The target is 4-diphosphocytidyl-2-C-methyl-D-erythritol kinase from Aurantimonas, shown here as the sequence modelled: MGAAAAPISGRKPFRGMAPKGYRLRMMEPGEAEALLAIRHAAAKPGAQPLAMAEFIRLLLAHEVYVAVAKREDRAVGYAVAGGQGPIYWLVEHNVAPDHRGRGVGTALLDAVTRRARWFGHRTLALAGPVGQDGDASFFRHCGFMPMSRAELPLRPDRDPPPETPVVAATVMVKRL
The binder is a nanobody, with residues numbered sequentially along the chain, and its starting sequence was: EVQLVESGGGLVQAGGSLRLSCVASGIIISRHILAWYRQPPGNERDWVATISRSGTLYADSVKGRFTVSRDNAKNTLYLQMNSLEPEDTATYYCWDFDSSIWGQGTLVTVSS

Predicted structure:
Amino acid sequence: MGAAAAPISGRKPFRGMAPKGYRLRMMEPGEAEALLAIRHAAAKPGAQPLAMAEFIRLLLAHEVYVAVAKREDRAVGYAVAGGQGPIYWLVEHNVAPDHRGRGVGTALLDAVTRRARWFGHRTLALAGPVGQDGDASFFRHCGFMPMSRAELPLRPDRDPPPETPVVAATVMVKRL
Amino acid sequence: EVQLVESGGGLVQAGGSLRLSCVASGIIISRHILAWYRQPPGNERDWVATISRSGTLYADSVKGRFTVSRDNAKNTLYLQMNSLEPEDTATYYCWDFDSSIWGQGTLVTVSS
Repeated sequence: MGAAAAPISGRKPFRGMAPKGYRLRMMEPGEAEALLAIRHAAAKPGAQPLAMAEFIRLLLAHEVYVAVAKREDRAVGYAVAGGQGPIYWLVEHNVAPDHRGRGVGTALLDAVTRRARWFGHRTLALAGPVGQDGDASFFRHCGFMPMSRAELPLRPDRDPPPETPVVAATVMVKRL
Repeated sequence: EVQLVESGGGLVQAGGSLRLSCVASGIIISRHILAWYRQPPGNERDWVATISRSGTLYADSVKGRFTVSRDNAKNTLYLQMNSLEPEDTATYYCWDFDSSIWGQGTLVTVSS
């Protein structure tokens, strides 16, 4: 499952529609510190920061999508996703606050969605508190709806959970 | 071919009630995850309620006023809407998660 299960090594550059001034790519070596900084900046006040070692383990277990601001030549958003049987889980989805409202979050989500379809997953699901401070309104506008976790077509003995535990009884899902 | 047909929409006074129906063919609704959505004039579709074998879920804006149910013998999904408000004015759609098929919609207009 994780990064080893779905690497895109040796393939053509990731194609996705990014807003003007941005480009999308997969994470490059050495970026964990920059992405954790985005995570911290996007977090609600008082949120517990994630330790670097734990964040690195999360990134290594998943596919990591990065949005780059061309003018600054730096990462300003990212998404972390990975497969579990018929489900593709979006585990993290963050955009630097000063780059919000410009279509970056939507572009990252579109990239994750296209990848899920490419791998043949039937369902894209949110793993717990993802995105911009846990705002469900964004994801509803992107076609997600609430669903009981018990309805997911997973076999616990064959489909291990993603690295980030899904503790909520209700998850947000999009049919692909 | 999966087909969902909504009915029961109309004009109603604020505080009133309506019951919407969604008749399904090509699926057995007791085995499916089904949802109601609504699209207010000039706005995007918004999730209202879901029904599955695990139970029901409701958007906060309709909790306590709307009830989703189904009649398996008639292969029909219902949305009972009580204490209607002008903000509930929308075209209401039923949707089958498993097939990704939408109904045609039924218009509900709530006048003040």
All structures and all changes in binding described here were computed, and none was confirmed by measurement.

The first mutant carried a single mutation in CDR2, Leu57Ile. Predicted binding was much stronger than for the starting design, so this mutant became the parent. Leu57 had packed against the target's Pro146 and Met147, and Ile57 kept both contacts. The gain appeared next door: the binder's Thr50 now packed on the target's Met145, and its side chain hydrogen-bonded to the backbone of Pro146. The likely reason is that isoleucine, equally greasy but differently branched, let Thr50 settle closer.

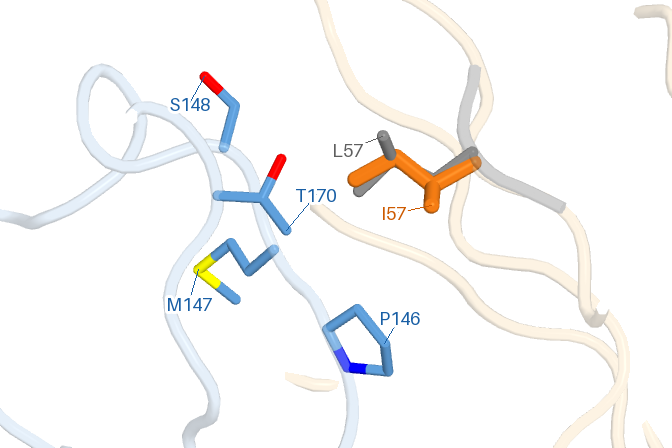
Leu57Ile in the binder, with the old side chain in gray, the new one in orange, and the target's Pro146, Met147, Ser148 and Thr170 in blue. Throughout, dashed lines are the polar contacts of just the one model drawn; only those that persist from model to model count as bonds in the text.

The second mutant changed two neighbors in CDR3, Phe97Trp and Asp98Gly. Together they were predicted to strengthen binding, and the pair was carried forward in a new parent. Phe97 had packed on the target's Met145, Met147, Val173 and Arg175; Trp97 held all four and added Thr123 and Lys174. The backbones of residues 97 and 98 both kept their hydrogen bonds to Arg175, and the binder's Ser100 began to pack on Arg175 too. The larger aromatic surface of tryptophan probably helped, though the pair was not tested separately.

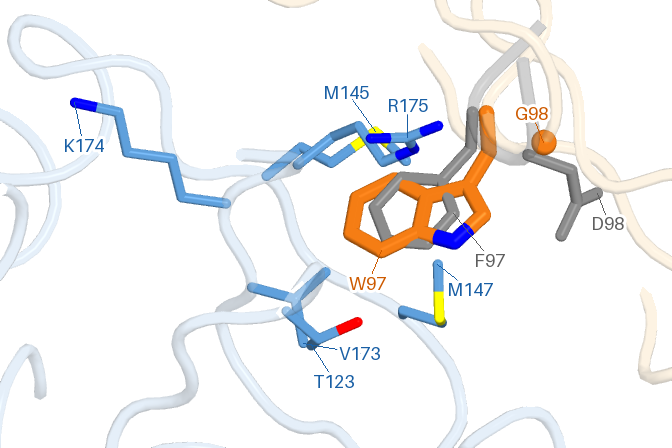
Phe97Trp and Asp98Gly in the binder, beside the target's Thr123, Met145, Met147, Val173, Lys174 and Arg175.

The next mutant altered the same two CDR3 positions, with Trp97Met and Gly98Glu. Predicted binding was much weaker, and the parent stayed in place. In the parent, Trp97 covered six target residues, from Thr123 to Arg175, while the backbone of Gly98 hydrogen-bonded to Arg175. The model gave no reliable placement for the mutant, so its new contacts cannot be described. Methionine is greasy but lacks the broad aromatic ring, which may be why it was a poor substitute; the opposite charges of Glu98 and the target's Arg175 did not rescue the pair.

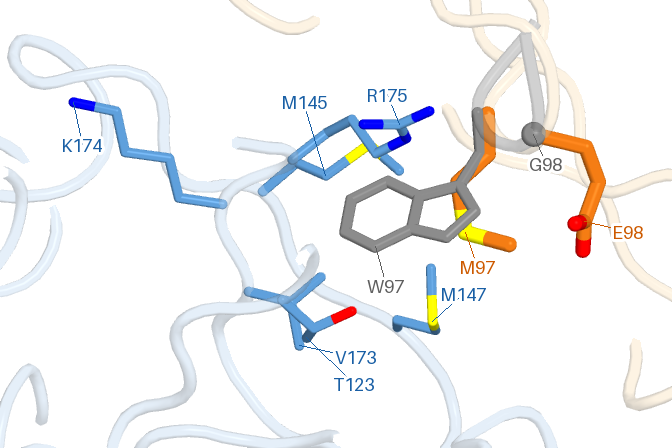
Trp97Met and Gly98Glu laid onto the parent's pose, with the target's Thr123, Met145, Met147, Val173, Lys174 and Arg175.

Three mutations in CDR2 came together in the following mutant: Ser52Tyr, Arg53Leu and Ser54Arg. The set was expected to hurt binding badly, and the parent was kept. Both serines had hydrogen-bonded to the target's Glu151 and packed on it, with Ser54 adding a bond from its backbone; Arg53 had only grazed that residue. No dependable pose emerged for the triple mutant. One plausible reading is that bulky side chains crowded a place where two small polar ones had fitted.

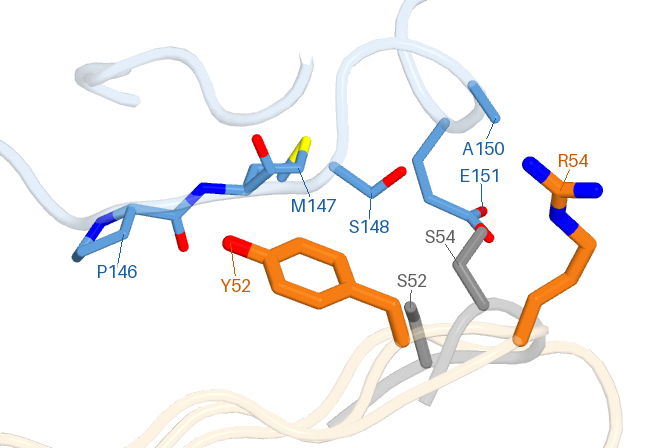
Ser52Tyr and Ser54Arg laid onto the parent's pose, near the target's Pro146, Met147, Ser148, Ala150 and Glu151.

A single CDR2 mutation, Ser52Arg, came next. It too was predicted to make binding much weaker, and the parent did not change. Ser52 had both hydrogen-bonded to and packed on the target's Glu151. On charge alone arginine should suit a glutamate, yet the modelled position of Arg52 was not trustworthy. Its size is the likelier problem, since it is far longer than the serine it replaced.

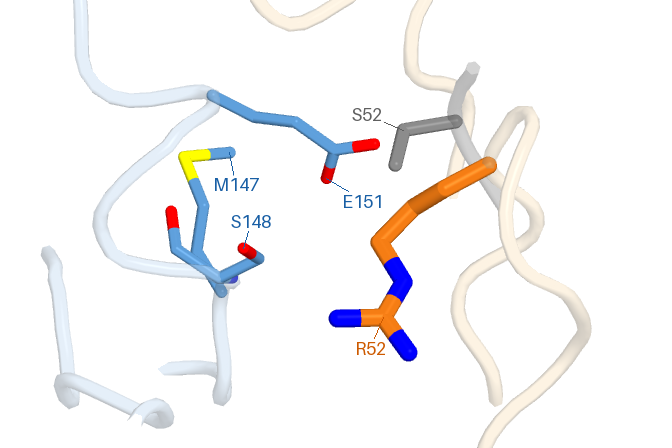
Ser52Arg in the binder, with the target's Met147, Ser148 and Glu151.

Another triple mutant combined Arg53Leu and Ser54Lys in CDR2 with Gly98Ser in CDR3. Predicted binding fell sharply, leaving the parent as it was. Here the contacts could be followed. Leu53 gained a backbone hydrogen bond to the target's Glu151, and Lys54 packed on Ala150 and Glu151 and kept its backbone bond, but the additional hydrogen bond Ser54 had made to Glu151 was gone. Ser98 kept the backbone bond to Arg175, while the binder's Ser100 lost its packing there. These modest shifts do not fully explain so large a drop, and no one mutation can be blamed.

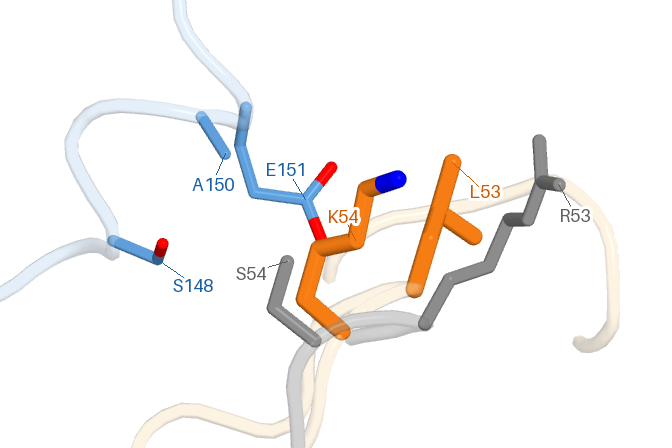
Arg53Leu and Ser54Lys in the binder, facing the target's Ser148, Ala150 and Glu151.

The mutant after that joined Arg53Gly in CDR2 to Trp97Phe and Gly98Asp in CDR3. Binding was again predicted to be much weaker, and the parent was retained. Phe97 still packed on the target's Met145, Met147, Val173 and Arg175 but no longer reached Thr123 or Lys174. Backbone bonds from residues 97 and 98 to Arg175 survived, whereas Ser100 came away from Arg175. Gly53, like Arg53, made only slight contact with Glu151. The smaller ring at position 97 probably contributed, but the other two mutations cannot be excluded.

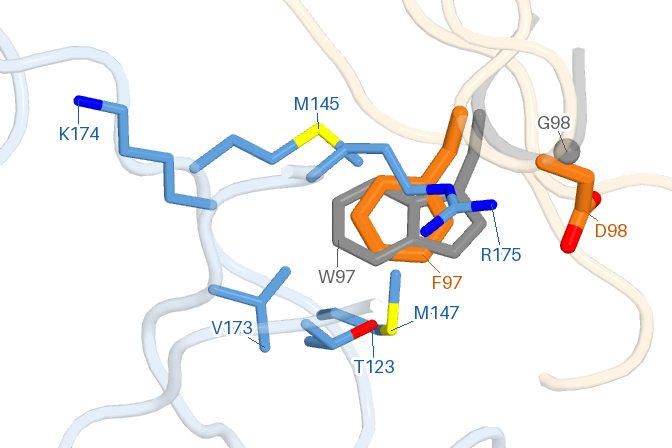
Trp97Phe and Gly98Asp in the binder, with the target's Thr123, Met145, Met147, Val173, Lys174 and Arg175.

Trp95Phe, also in CDR3, was tried alone. Predicted binding was weaker, though not drastically so, and the parent remained. Trp95 had packed on the target's Met145 and Arg175; Phe95 held no lasting contact with the target. Two neighbors suffered as well, with Thr50 losing its packing on Met145 and Ser100 its packing on Arg175. Phenylalanine is aromatic but smaller, and was apparently too small to fill the space.

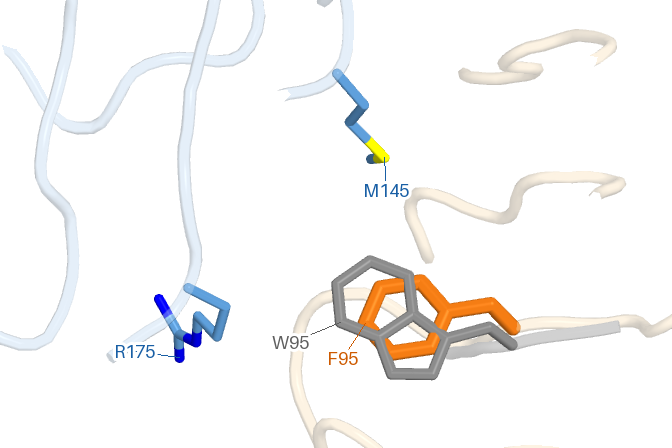
Trp95Phe in the binder, beside the target's Met145 and Arg175.

In CDR1, a lone mutation, Ala35Tyr, replaced a residue that lightly touched the target's Met145. It was expected to hurt binding severely, so the parent stood. Judged by its own contacts, Tyr35 looked attractive: it packed on Met145, and its side chain hydrogen-bonded to the backbone of Pro146. The binder's Glu44 also gained a hydrogen bond to the target's His141. Against this, Trp47 and Thr50 both lost their packing on Met145, and Ile57 lost its packing on Pro146. The large ring seems to have displaced neighbors that were already well placed.

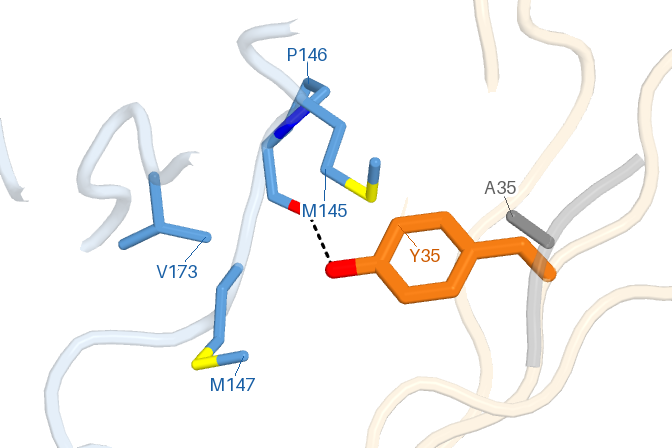
Ala35Tyr in the binder, near the target's Met145, Pro146, Met147 and Val173.

Next, Ile57Phe in CDR2 was combined with Trp97Leu and Gly98Asp in CDR3. The predicted result was much weaker binding, and the parent was unchanged. In the parent, Ile57 packed on the target's Pro146 and Met147, and Trp97 spanned the patch from Thr123 to Arg175. The model was too uncertain to show what replaced those contacts. Losing the aromatic ring at position 97 is a reasonable suspect, but three mutations were made at once.

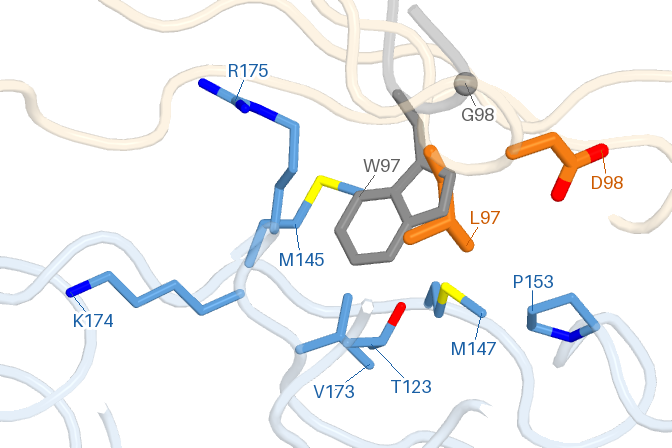
Trp97Leu and Gly98Asp in the binder, with the target's Thr123, Met145, Met147, Pro153, Val173, Lys174 and Arg175.

A double mutant paired Ala59Asp, at the end of CDR2, with Trp97Val in CDR3. Predicted binding dropped steeply, and the parent was kept. Ala59 had lain just within reach of the target's Arg140, a residue whose charge might welcome an aspartate. Still, the mutant could not be placed with any confidence. Valine is far smaller than tryptophan and probably left much of the patch under Trp97 uncovered, although the share due to Asp59 is unknown.

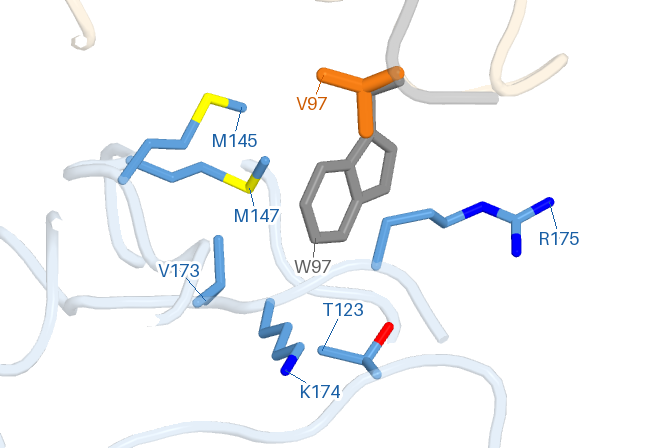
Trp97Val laid onto the parent's pose, with the target's Thr123, Met145, Met147, Val173, Lys174 and Arg175.

Ala35His in CDR1 was then joined to Ser52Val and Ser54Tyr in CDR2. This mutant was predicted to bind far less strongly, and it did not replace the parent. Residue 35 faced the target's Met145, while the two serines held Glu151 through hydrogen bonds and packing. Once more the modelled pose was unreliable. Valine cannot form a side-chain hydrogen bond to the glutamate, which may account for part of the loss, but the three effects cannot be separated.

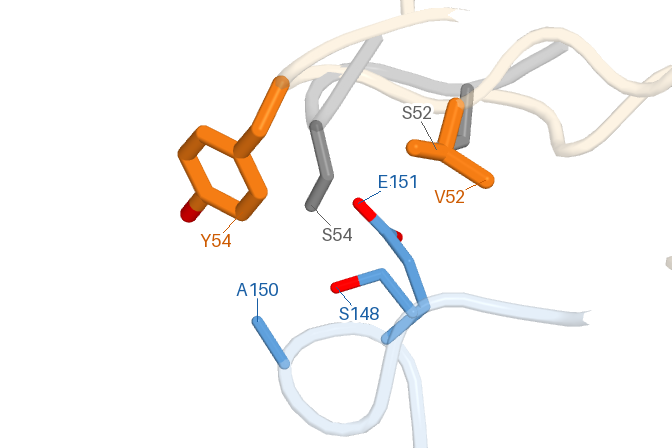
Ser52Val and Ser54Tyr laid onto the parent's pose, near the target's Ser148, Ala150 and Glu151.

Ile57Phe returned in the next mutant, now accompanied only by Gly98Asp. Predicted binding was much weaker, and the parent held. Phe57 kept the packing on the target's Pro146 and Met147 and even added Thr170. However, Thr50 lost both its packing on Met145 and its hydrogen bond to the backbone of Pro146, and residue 98 lost its backbone bond to Arg175. The bulkier ring may have pushed Thr50 away, though Asp98 could also have played a part.

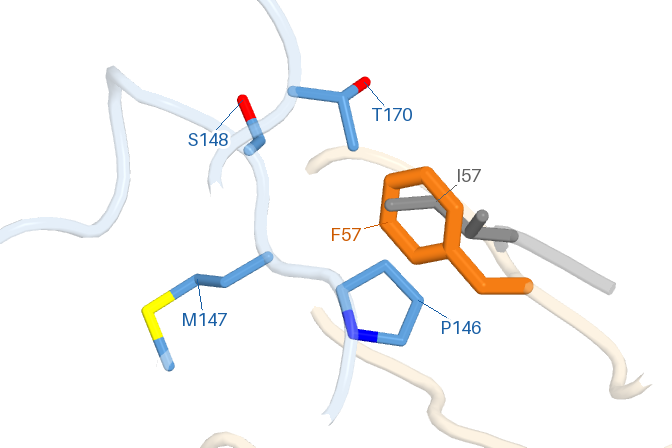
Ile57Phe in the binder, with the target's Pro146, Met147, Ser148 and Thr170.

Ser100Trp, near the end of CDR3, was a single mutation. It was expected to hurt binding greatly, and the parent stayed. Ser100 had packed on the target's Arg175. A tryptophan might have been hoped to cover that arginine more fully, but its pose was not credible. Such a large side chain was probably too big for the space.

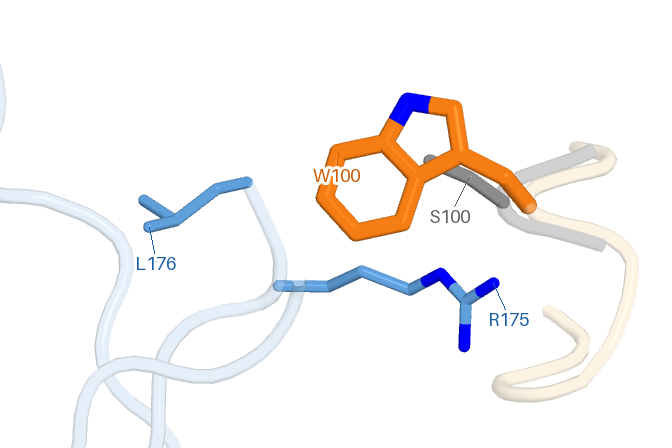
Ser100Trp in the binder, beside the target's Arg175 and Leu176.

Two CDR3 mutations, Trp97Gln and Ser100Val, followed as a pair. Predicted binding was much weaker, with no change of parent. Trp97 had been the broadest contact in the loop, and Ser100 had packed on the target's Arg175; neither replacement could be positioned reliably. Glutamine is polar and has no ring, so it was probably a poor match for Met145, Met147 and Val173, but the effect of Val100 was not isolated.

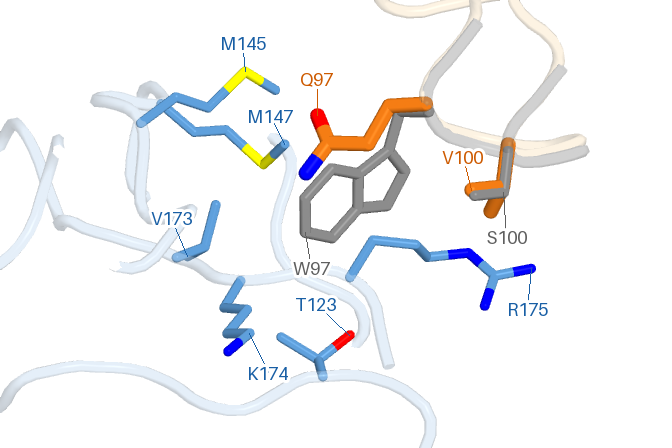
Trp97Gln and Ser100Val laid onto the parent's pose, with the target's Thr123, Met145, Met147, Val173, Lys174 and Arg175.

Another mutant brought together Ile28Thr in CDR1 with Gly98Asp and Ser100Ala in CDR3. Predicted binding was stronger, and this mutant became the parent. Residue 28 made no lasting contact with the target before or after. Asp98 kept the backbone hydrogen bond to the target's Arg175, and Ala100 still packed on that residue, while Thr50 lost its packing on Met145. The contacts therefore do not explain the gain, and it cannot be assigned to any one of the three mutations.

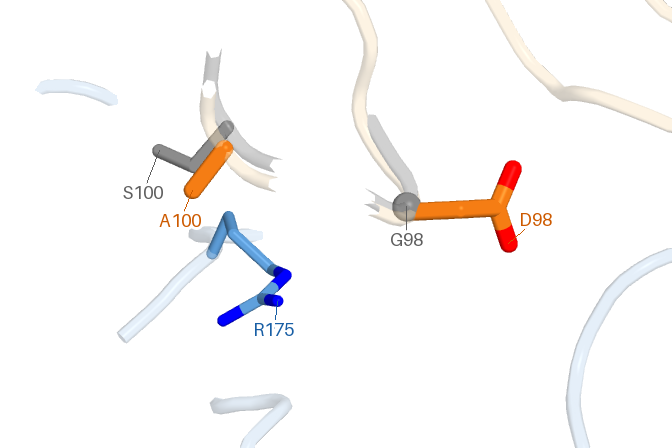
Gly98Asp and Ser100Ala in the binder, beside the target's Arg175.

That mutant was the best design overall, with much stronger predicted binding than the starting nanobody. It differs from the start by Ile28Thr, Leu57Ile, Phe97Trp and Ser100Ala, with Asp98 back as it began: EVQLVESGGGLVQAGGSLRLSCVASGITISRHILAWYRQPPGNERDWVATISRSGTIYADSVKGRFTVSRDNAKNTLYLQMNSLEPEDTATYYCWDWDSAIWGQGTLVTVSS

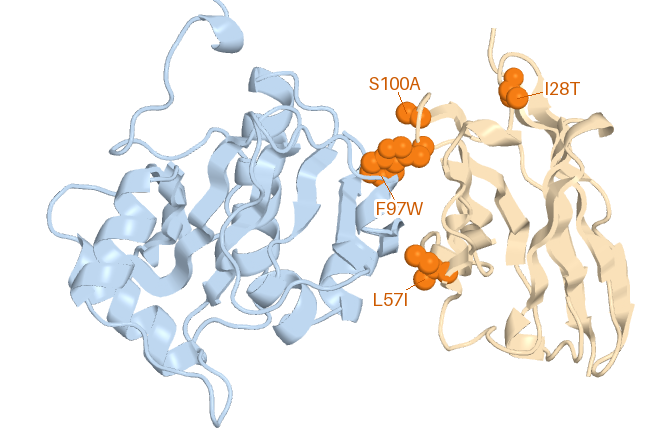
The whole complex, with the target in pale blue, the binder in pale orange, and the side chains that differ from the start as orange spheres.

For this target, the predictions favor a binder that lays greasy and aromatic side chains over Met145, Pro146, Met147 and Val173 while small polar ones hold Glu151. Trp95 was preferred to phenylalanine in a direct test. At position 97 tryptophan also looked best: phenylalanine, leucine, methionine, valine and glutamine all appeared in weaker mutants, though always with other mutations. Position 57 favored isoleucine over leucine; phenylalanine there did poorly, but only in combinations.

Opposite Glu151, serine seemed to suit positions 52 and 54. Arginine at 52 failed alone, so opposite charge was not enough, while the evidence at 54 comes only from combinations. Small residues were favored at position 35, where tyrosine cost neighboring contacts, and at position 100, where serine and alanine were both tolerated but tryptophan was not. Position 98 is less clear: glycine and aspartate each appeared in improved designs, and both could offer a backbone hydrogen bond to Arg175. Ile33, Asp46 and Trp47 also touch the target in the best design, with Asp46 forming a salt bridge to Arg140, but they were never varied. Above all, the predictions advise against adding bulk where a small residue already fits, even when the new side chain promises contacts of its own.